An arginine on a loop near the N-terminus stood out in this site, surrounded by side chains from both chains of the starting antibody Fv. The target was UPF0235 protein SAMN02745220_01382 from Desulfocapsaceae, or possibly one domain of it.

Target: MSYLAINRDGSLLIRVYVQPKASRNSIIGIHDDALKIAVTSPPVDGKANQAVAGYLAKVLGVAKRDINLSSGQTSRRKVFQVSGKTMEEVHGLIESILAD

Starting Fv: VH: EVQLVESGGGLIQPGGSLRLSCAASGFTISDKAMSWVRQAPGKGLEWVSVIQASGKTYYADSVKGRFTISRDNSKNTLYLQMSSLRAEDTAVYYCARTKGQYFEYWGQGTMVTVSS VL: DIQMTQSPFTLSASVGDRVTITCRASQSDGSVYNWYQQKPGKAPKLLIYAATNLYSGVPSRFSGSESGTDFTLTISSLQPEDFATYYCQQDFSIIATFGQGTKVEIK

Co-folded model of the target and the binder:
């Protein structure tokens, strides 16, 4: 759970480390307390941020509007705010992916 | 229109207790995270405490064990109960509506002076 | 611990000047950086959230940017009402930390 935190308003935060220029979007591990996500796009483009948010929404089973970038717009280290899921639910989904 | 009005500040001796109030209008206080932020005279801002919509509370280390944040949802009012007050607690106290990681609306503040 | 340093502490400027204020983190940690304006005797007012987003109702002469561990507030053409103290606010999760402030004064 190093990549998850509770925001001051009680919403969930996911710390992400983006690996750019991959062949596909995927969760590939943990990097320095962040969820390491490979993406096909460069990490500094607004499209890359939207792509990571869309991928997380799909993986977590939430709407795209429920995933919002909180920090790291031009950085490989990004934090996204998640609505509609608990920390336990998100952790369970991600751990299942990492175990495969 | 969102409004936050703080009250209950005043002069108190070290070791004393004081309760601050923040009356909210234009939204339902129990639906939002609410914070107290203080500013010592001539100094910068310091976050003090938050109560989340769930009722979960968190405190800055400098006030933990001495201050209690609470709310009365029937009165749409946030409170800060302060005890064991010290000179370094002297500040203007603001209540602020918290969204994500920022403070989007602020009251005008109430002054607390802790002095012998 | 993440240290942050706001600079300059005081800045003298004239109406029409471009003003730049920097908040620097000691390391990259995924924190959010927000900017507030405070006039004497008044509460702070949110200007920029999440480093680059202009809050509703804030004039477009205000902008925010980030580069590595440097976070910048820019006022493109300073107006008389912009003479104030500006604070950056760092936030990782629950605890909010404010910079020491930058007082923008009339030259």
């Amino acid at each position: 759970m190093s990549y998850l935190a509770i925001n001051r308003d009680g919403s969930l935060l996911i710390r992400v480390y983006v690996q750019p220029k991959a062949s596909r979007n995927s969760i590939i591990g943990i990097h320095d307390d962040a969820l390491k996500i490979a993406v096909t796009s460069p990490p500094v483009d607004g499209k890359a941020n939207q792509a990571v948010a869309g991928y997380l929404a799909k993986v977590l089973g939430v709407a795209k509007r429920d995933i919002n970038l909180s920090s790291g717009q031009t950085s490989r280290r990004k934090v996204f705010q998640v609505s509609g899921k608990t920390m336990e639910e998100v952790h369970g989904l991600i751990e299942s992916i990492l175990a495969d | 229109e969102v409004q936050l009005v703080e009250s209950g500040g005043g002069l108190i001796q070290p070791g004393g207790s004081l309760r601050l109030s923040c009356a909210a209008s234009g939204f339902t206080i129990s639906d939002k995270a609410m914070s107290w932020v203080r500013q010592a005279p001539g100094k910068g801002l310091e976050w003090v405490s938050v109560i989340q919509a769930s009722g979960k509370t968190y405190y800055a280390d400098s006030v933990k064990g001495r201050f209690t944040i609470s709310r009365d949802n029937s009165k749409n009012t946030l409170y800060l109960q302060m005890s064991s007050l010290r000179a370094e607690d002297t500040a203007v106290y603001y209540c602020a509506r918290t969204k994500g990681q920022y403070f989007e609306y602020w009251g005008q503040g109430t002054m607390v002076t802790v002095s012998s | 611990d993440i240290q942050m340093t706001q600079s300059p502490f005081t800045l003298s400027a004239s109406v029409g000047d471009r003003v730049t204020i920097t908040c620097r983190a000691s390391q990259s940690d995924g924190s959010v950086y927000n900017w507030y304006q405070q006039k004497p005797g008044k509460a702070p007012k949110l200007l920029i959230y999440a480093a680059t987003n202009l809050y509703s109702g804030v004039p477009s002469r205000f902008s925010g940017s980030e580069s590595g561990t440097d976070f910048t507030l820019t006022i493109s053409s300073l107006q008389p009402e912009d003479f104030a103290t500006y604070y950056c606010q760092q936030d990782f999760s629950i605890i909010a930390t404010f910079g020491q402030g930058t007082k923008v004064e009339i030259k």

That arginine was R8. Binder residues here carry VH or VL and are numbered sequentially along each chain; unprefixed residues are the target's. Each trial was compared with the template, the best design so far, and only improvements were carried forward. All structures and binding effects were computed, not measured, and may be mistaken.

Trial 1 changed F to L at VH position 103 and I to K at VL position 94. The phenylalanine had rested against R8, while the isoleucine touched I6 and hydrogen-bonded to R8 through its backbone. The variant was a far worse predicted binder, with no reliable pose. Losing the ring or bringing a positive charge near R8 could each explain it.

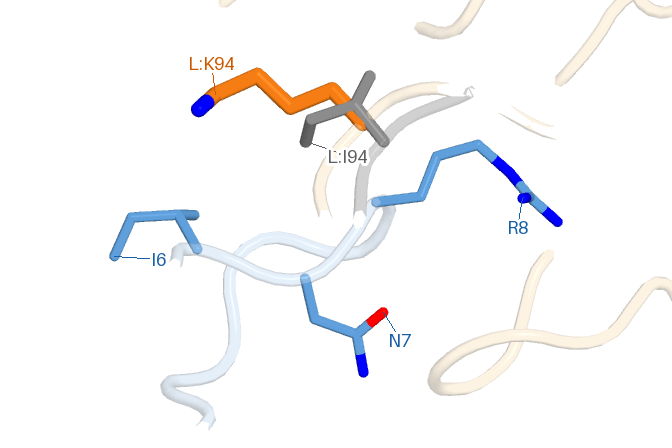
VL I to K at position 94 near I6, N7 and R8, with the old side chain gray, the new one orange and target residues blue. Here and below, any dashes link polar atoms that lie close in one sampled model; the text follows the consensus of the predictions, so the two can differ.

Trial 2 changed G to S at VH position 100, whose backbone had hydrogen-bonded to D9. With serine, the modelled grip was about the same. That bond survived, and new ones to N7 and Q81 brought no evident gain, perhaps because they merely replaced bonds to water.

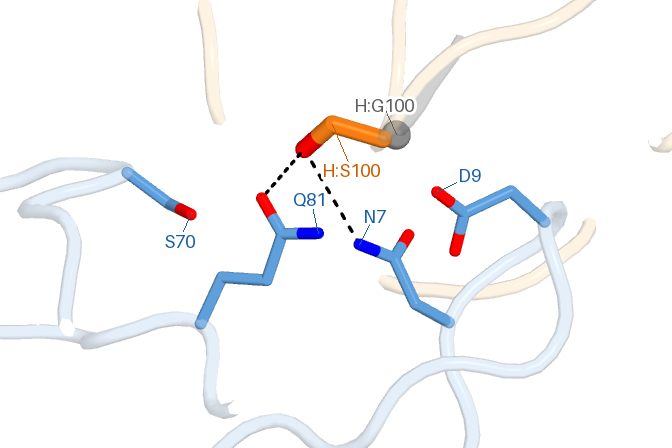
VH G to S at position 100, with N7, D9, S70 and Q81.

Trial 3 changed G to E at VH position 100, beside D9, and S to G at VL position 93, which had hydrogen-bonded to the backbones of I6 and R8. The pair was predicted to be binding-neutral. The glutamate touched Q81 but lay against the like-charged D9. The glycine kept only the R8 bond, and VL F92 gained contact with A5 and L13. Gains and losses may have cancelled.

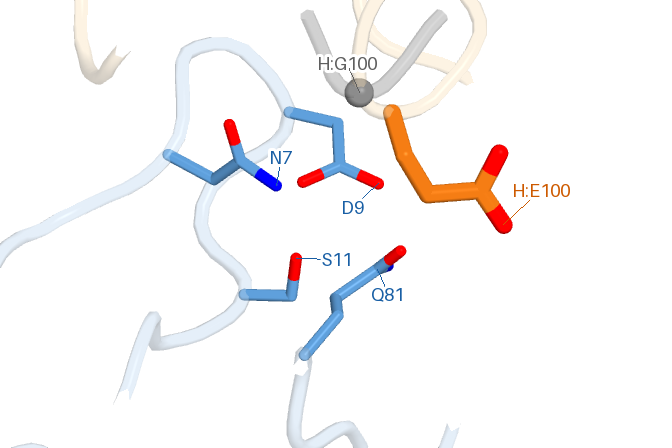
VH G to E at position 100, with N7, D9, S11 and Q81.

Trial 4 changed T to I at VH position 98 and V to F at VL position 32, which had lain against R8 and S70 respectively. This made a worse predicted binder than the template. No dependable pose emerged; either larger, hydrophobic side chain may have crowded its polar neighbour.

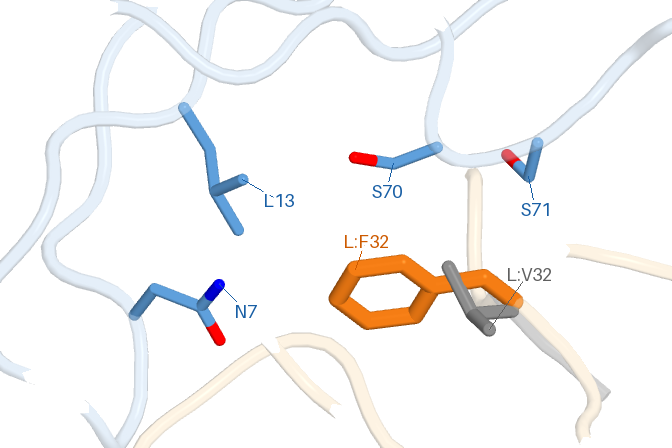
VL V to F at position 32, with N7, L13, S70 and S71.

Trial 5 changed T to Q at VL position 52, a hydrogen-bond partner of Q73. The computed grip stayed about the same. Glutamine touched Q73 without the bond, suggesting that the bond mattered little.

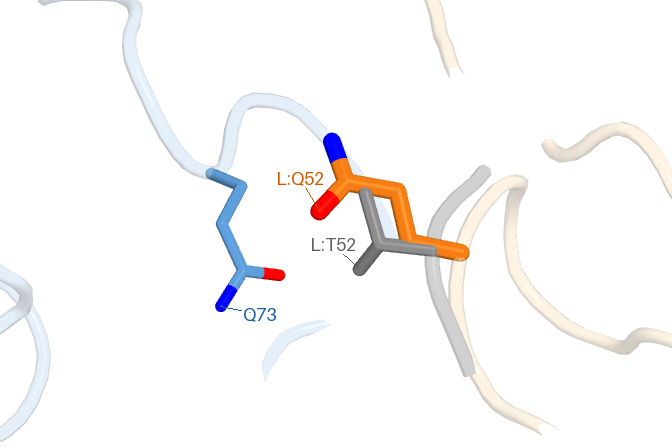
VL T to Q at position 52, with Q73.

Trial 6 changed T to S at VH position 98, against R8. This mutation was binding-neutral in the prediction. Serine only grazed R8 and D9, so the threonine's methyl group had probably contributed little.

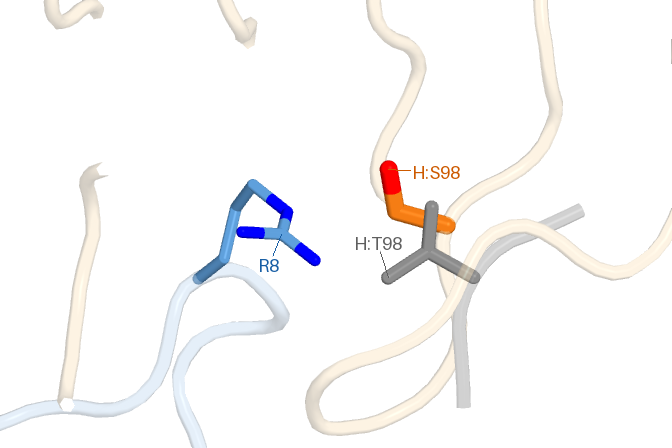
VH T to S at position 98, with R8.

Trial 7 changed T to D at VH position 98, again beside R8, and Y to F at VL position 33, which had no persistent target contact. The variant was a better predicted binder and became the template. The aspartate formed a salt bridge with R8, as VL D91 already did, while VL F33 stayed off the target. Despite hydrogen bonds lost elsewhere, charge pairing was the likely benefit, though neither mutation was tested alone.

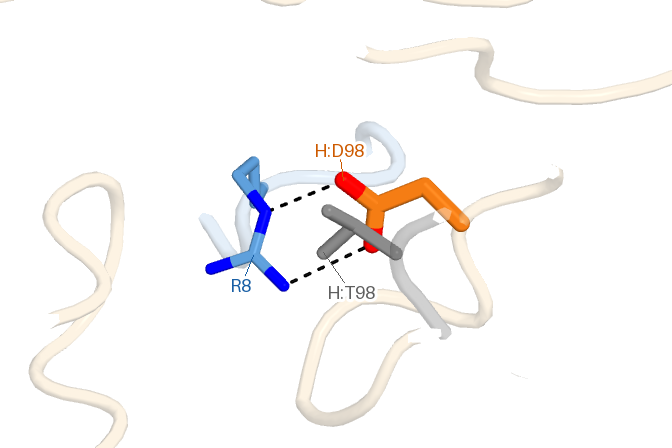
VH T to D at position 98, with R8.

Trial 8 changed Q to T at VH position 101, D to R at VL position 29 and S to D at VL position 31. The glutamine had hydrogen-bonded to S70, while the VL residues had brushed R15 and S71 respectively. The modelled grip improved, and all three were kept. VH T101 settled against L13, as did VL F92. VL R29 formed a salt bridge with D33 and a backbone hydrogen bond to R15, and VL D31 paired with R15's charge. Together they plausibly complemented this mixed-charge patch.

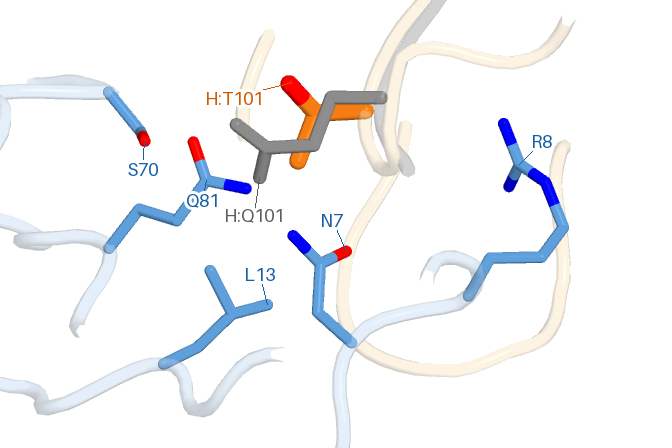
VH Q to T at position 101, with N7, R8, L13, S70 and Q81.

Trial 9 changed S to G at VL position 93, this time alone, removing a hydrogen bond to the I6 backbone. This was predicted to help binding and entered the template. Glycine made only faint contacts, but VL I94 now pressed against I6 and R8, and VH Q52 against R8. The loop may have settled closer, a benefit possibly masked in trial 3 by the glutamate or the earlier template.

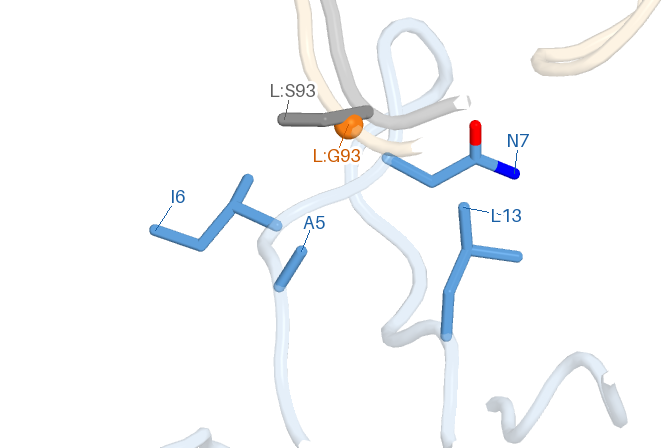
VL S to G at position 93, with A5, I6, N7 and L13.

Trial 10 changed G to I at VH position 100, Y to H at VH position 102 and I to R at VL position 95. The glycine's backbone had hydrogen-bonded to R8, which the other two skimmed. The result was a far worse predicted binder that could not be placed reliably. A branched side chain replacing glycine, or a positive charge near R8, might have been responsible.

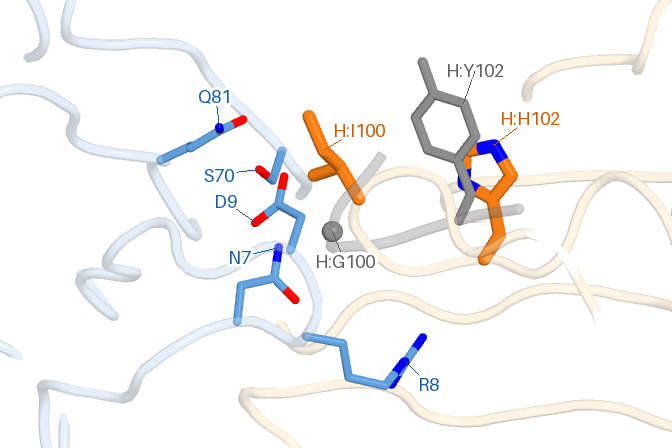
VH G to I at position 100 and Y to H at position 102, with N7, R8, D9, S70 and Q81.

Trial 11 changed I to P at VL position 95 and A to L at VL position 96, both previously just within reach of R8. With these, the binder was expected to grip better, and it became the template. Leucine packed against R8, while proline made no lasting contact. VL G93 gained a backbone hydrogen bond to R8, VL F92 reached L4, and VH Y58 met I6, although VH Q52 lost its bond to R8. Leucine may have filled a gap while proline shaped the loop.

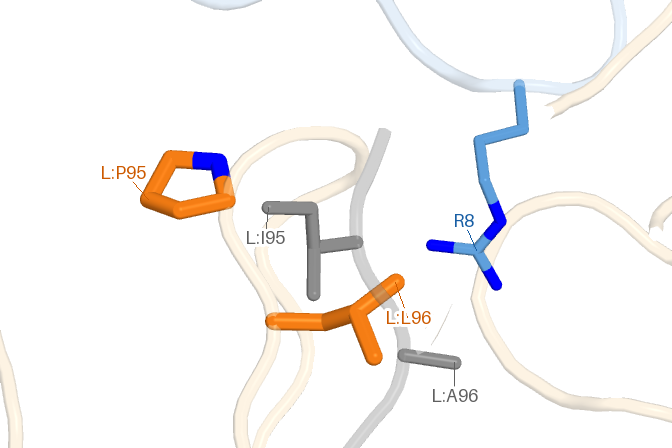
VL I to P at position 95 and A to L at position 96, with R8.

Trial 12 changed F to A at VH position 103 and F to D at VL position 92. The first ring had flanked R8; the second had covered Y3, L4, A5, L13, R15 and V79. The pair greatly hindered predicted binding and left the pose uncertain. Both removed aromatic packing, and aspartate probably suited that largely hydrophobic patch poorly.

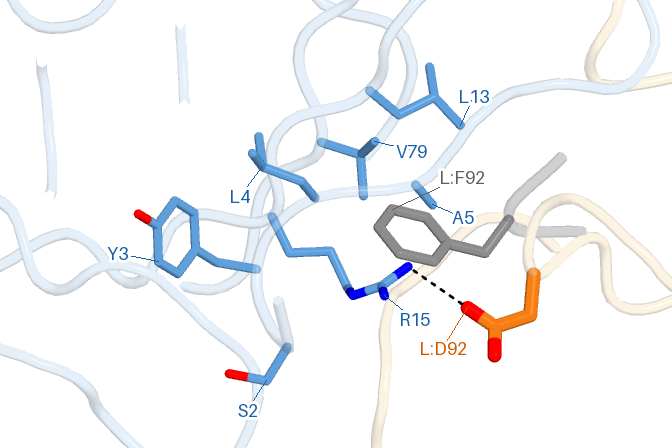
VL F to D at position 92, with Y3, L4, A5, L13, R15 and V79.

Trial 13 changed G to S at VH position 100, backbone-bonded to R8, and V to H at VL position 32, nestled against S70 and S71. This was a far worse binder in the model, lacking a trustworthy pose. Serine had been tolerated on the starting template, so suspicion fell on histidine, a ring like the phenylalanine of trial 4.

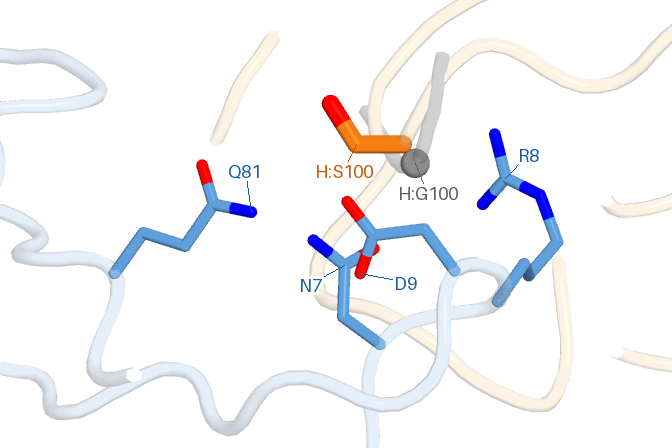
VH G to S at position 100, with N7, R8, D9 and Q81.

Trial 14 changed Q to Y at VH position 52 and G to W at VL position 93. The glutamine had hydrogen-bonded to the N7 backbone and touched R8, D9 and G10; the glycine's backbone had bonded to R8. The predicted grip was far worse, and no convincing pose formed. Either aromatic could have been too bulky so near the target's backbone.

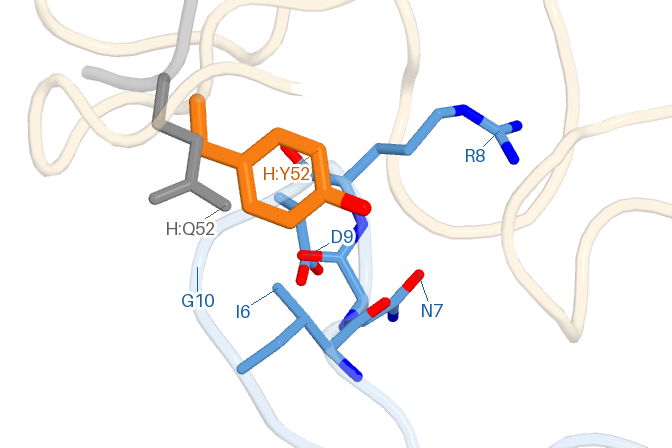
VH Q to Y at position 52, laid onto the template's pose, with I6, N7, R8, D9 and G10.

Trial 15 changed D to Q at VH position 98 and F to Y at VH position 103. Both had touched R8, the aspartate through a salt bridge. The pair severely hindered computed binding and gave no credible pose. Earlier designs had docked without that bridge, so glutamine's length or tyrosine's hydroxyl may also have interfered.

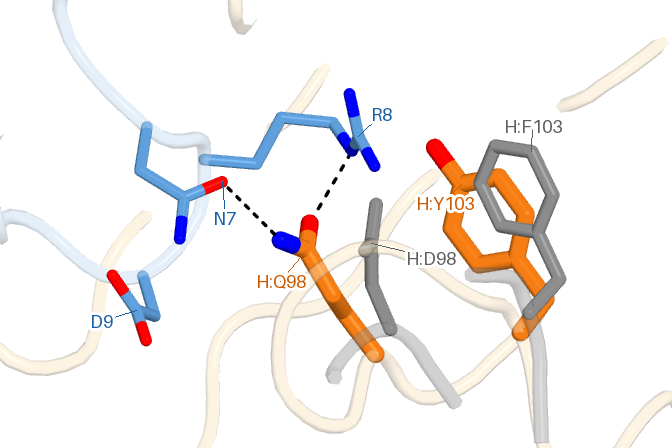
VH D to Q at position 98 and F to Y at position 103, with N7, R8 and D9.

Trial 16 changed R to D at VL position 29, where arginine had paired with D33 despite lying near the like-charged R15. The variant was a worse predicted binder. Aspartate bridged to R15 instead, abandoning D33. Since VL D31 already served R15, a second acid probably added little and may have been repelled by D32 and D33.

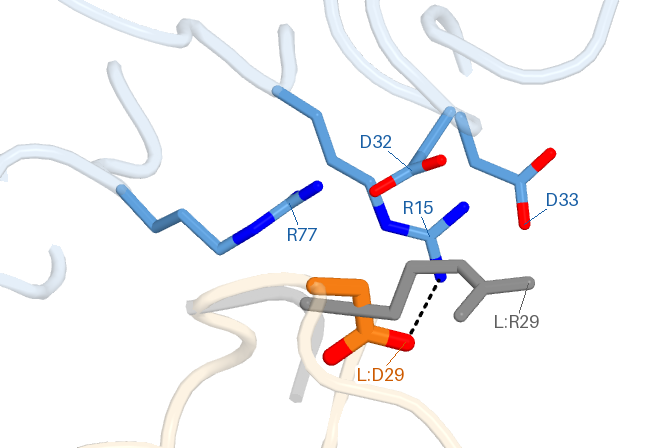
VL R to D at position 29, with R15, D32, D33 and R77.

The best design came from trial 11, with a confidently modelled interface and far better predicted binding than the start. It carried VH D98 and T101, and VL R29, D31, F33, G93, P95 and L96.

Final Fv: VH: EVQLVESGGGLIQPGGSLRLSCAASGFTISDKAMSWVRQAPGKGLEWVSVIQASGKTYYADSVKGRFTISRDNSKNTLYLQMSSLRAEDTAVYYCARDKGTYFEYWGQGTMVTVSS VL: DIQMTQSPFTLSASVGDRVTITCRASQSRGDVFNWYQQKPGKAPKLLIYAATNLYSGVPSRFSGSESGTDFTLTISSLQPEDFATYYCQQDFGIPLTFGQGTKVEIK

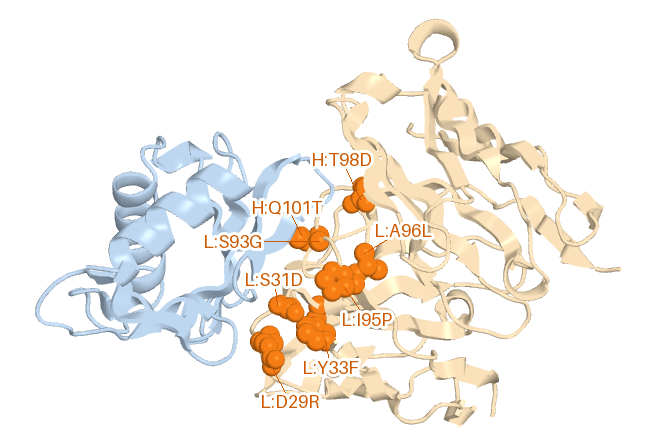
The final complex, with the target pale blue, the binder pale orange and side chains differing from the start as orange spheres.

The predictions favored, above all, a close-fitting pocket for R8: acids at VH 98 and VL 91, nonpolar walls from VH W47, V50 and F103 and VL I94 and L96, and backbone hydrogen bonds from glycines at VH 100 and VL 93. Beside it, they favored an aromatic VL 92 over the hydrophobic strands, glutamine at VH 52 against the N7 backbone, and complementary charges, with VL D31 facing R15 and VL R29 facing D33.

They disfavored an acid at VL 29. Less certainly, because these mutations came in groups, they argued against positive charges near R8, replacing VH F103 or VL F92, and rings at VL 32, VL 93 or VH 52.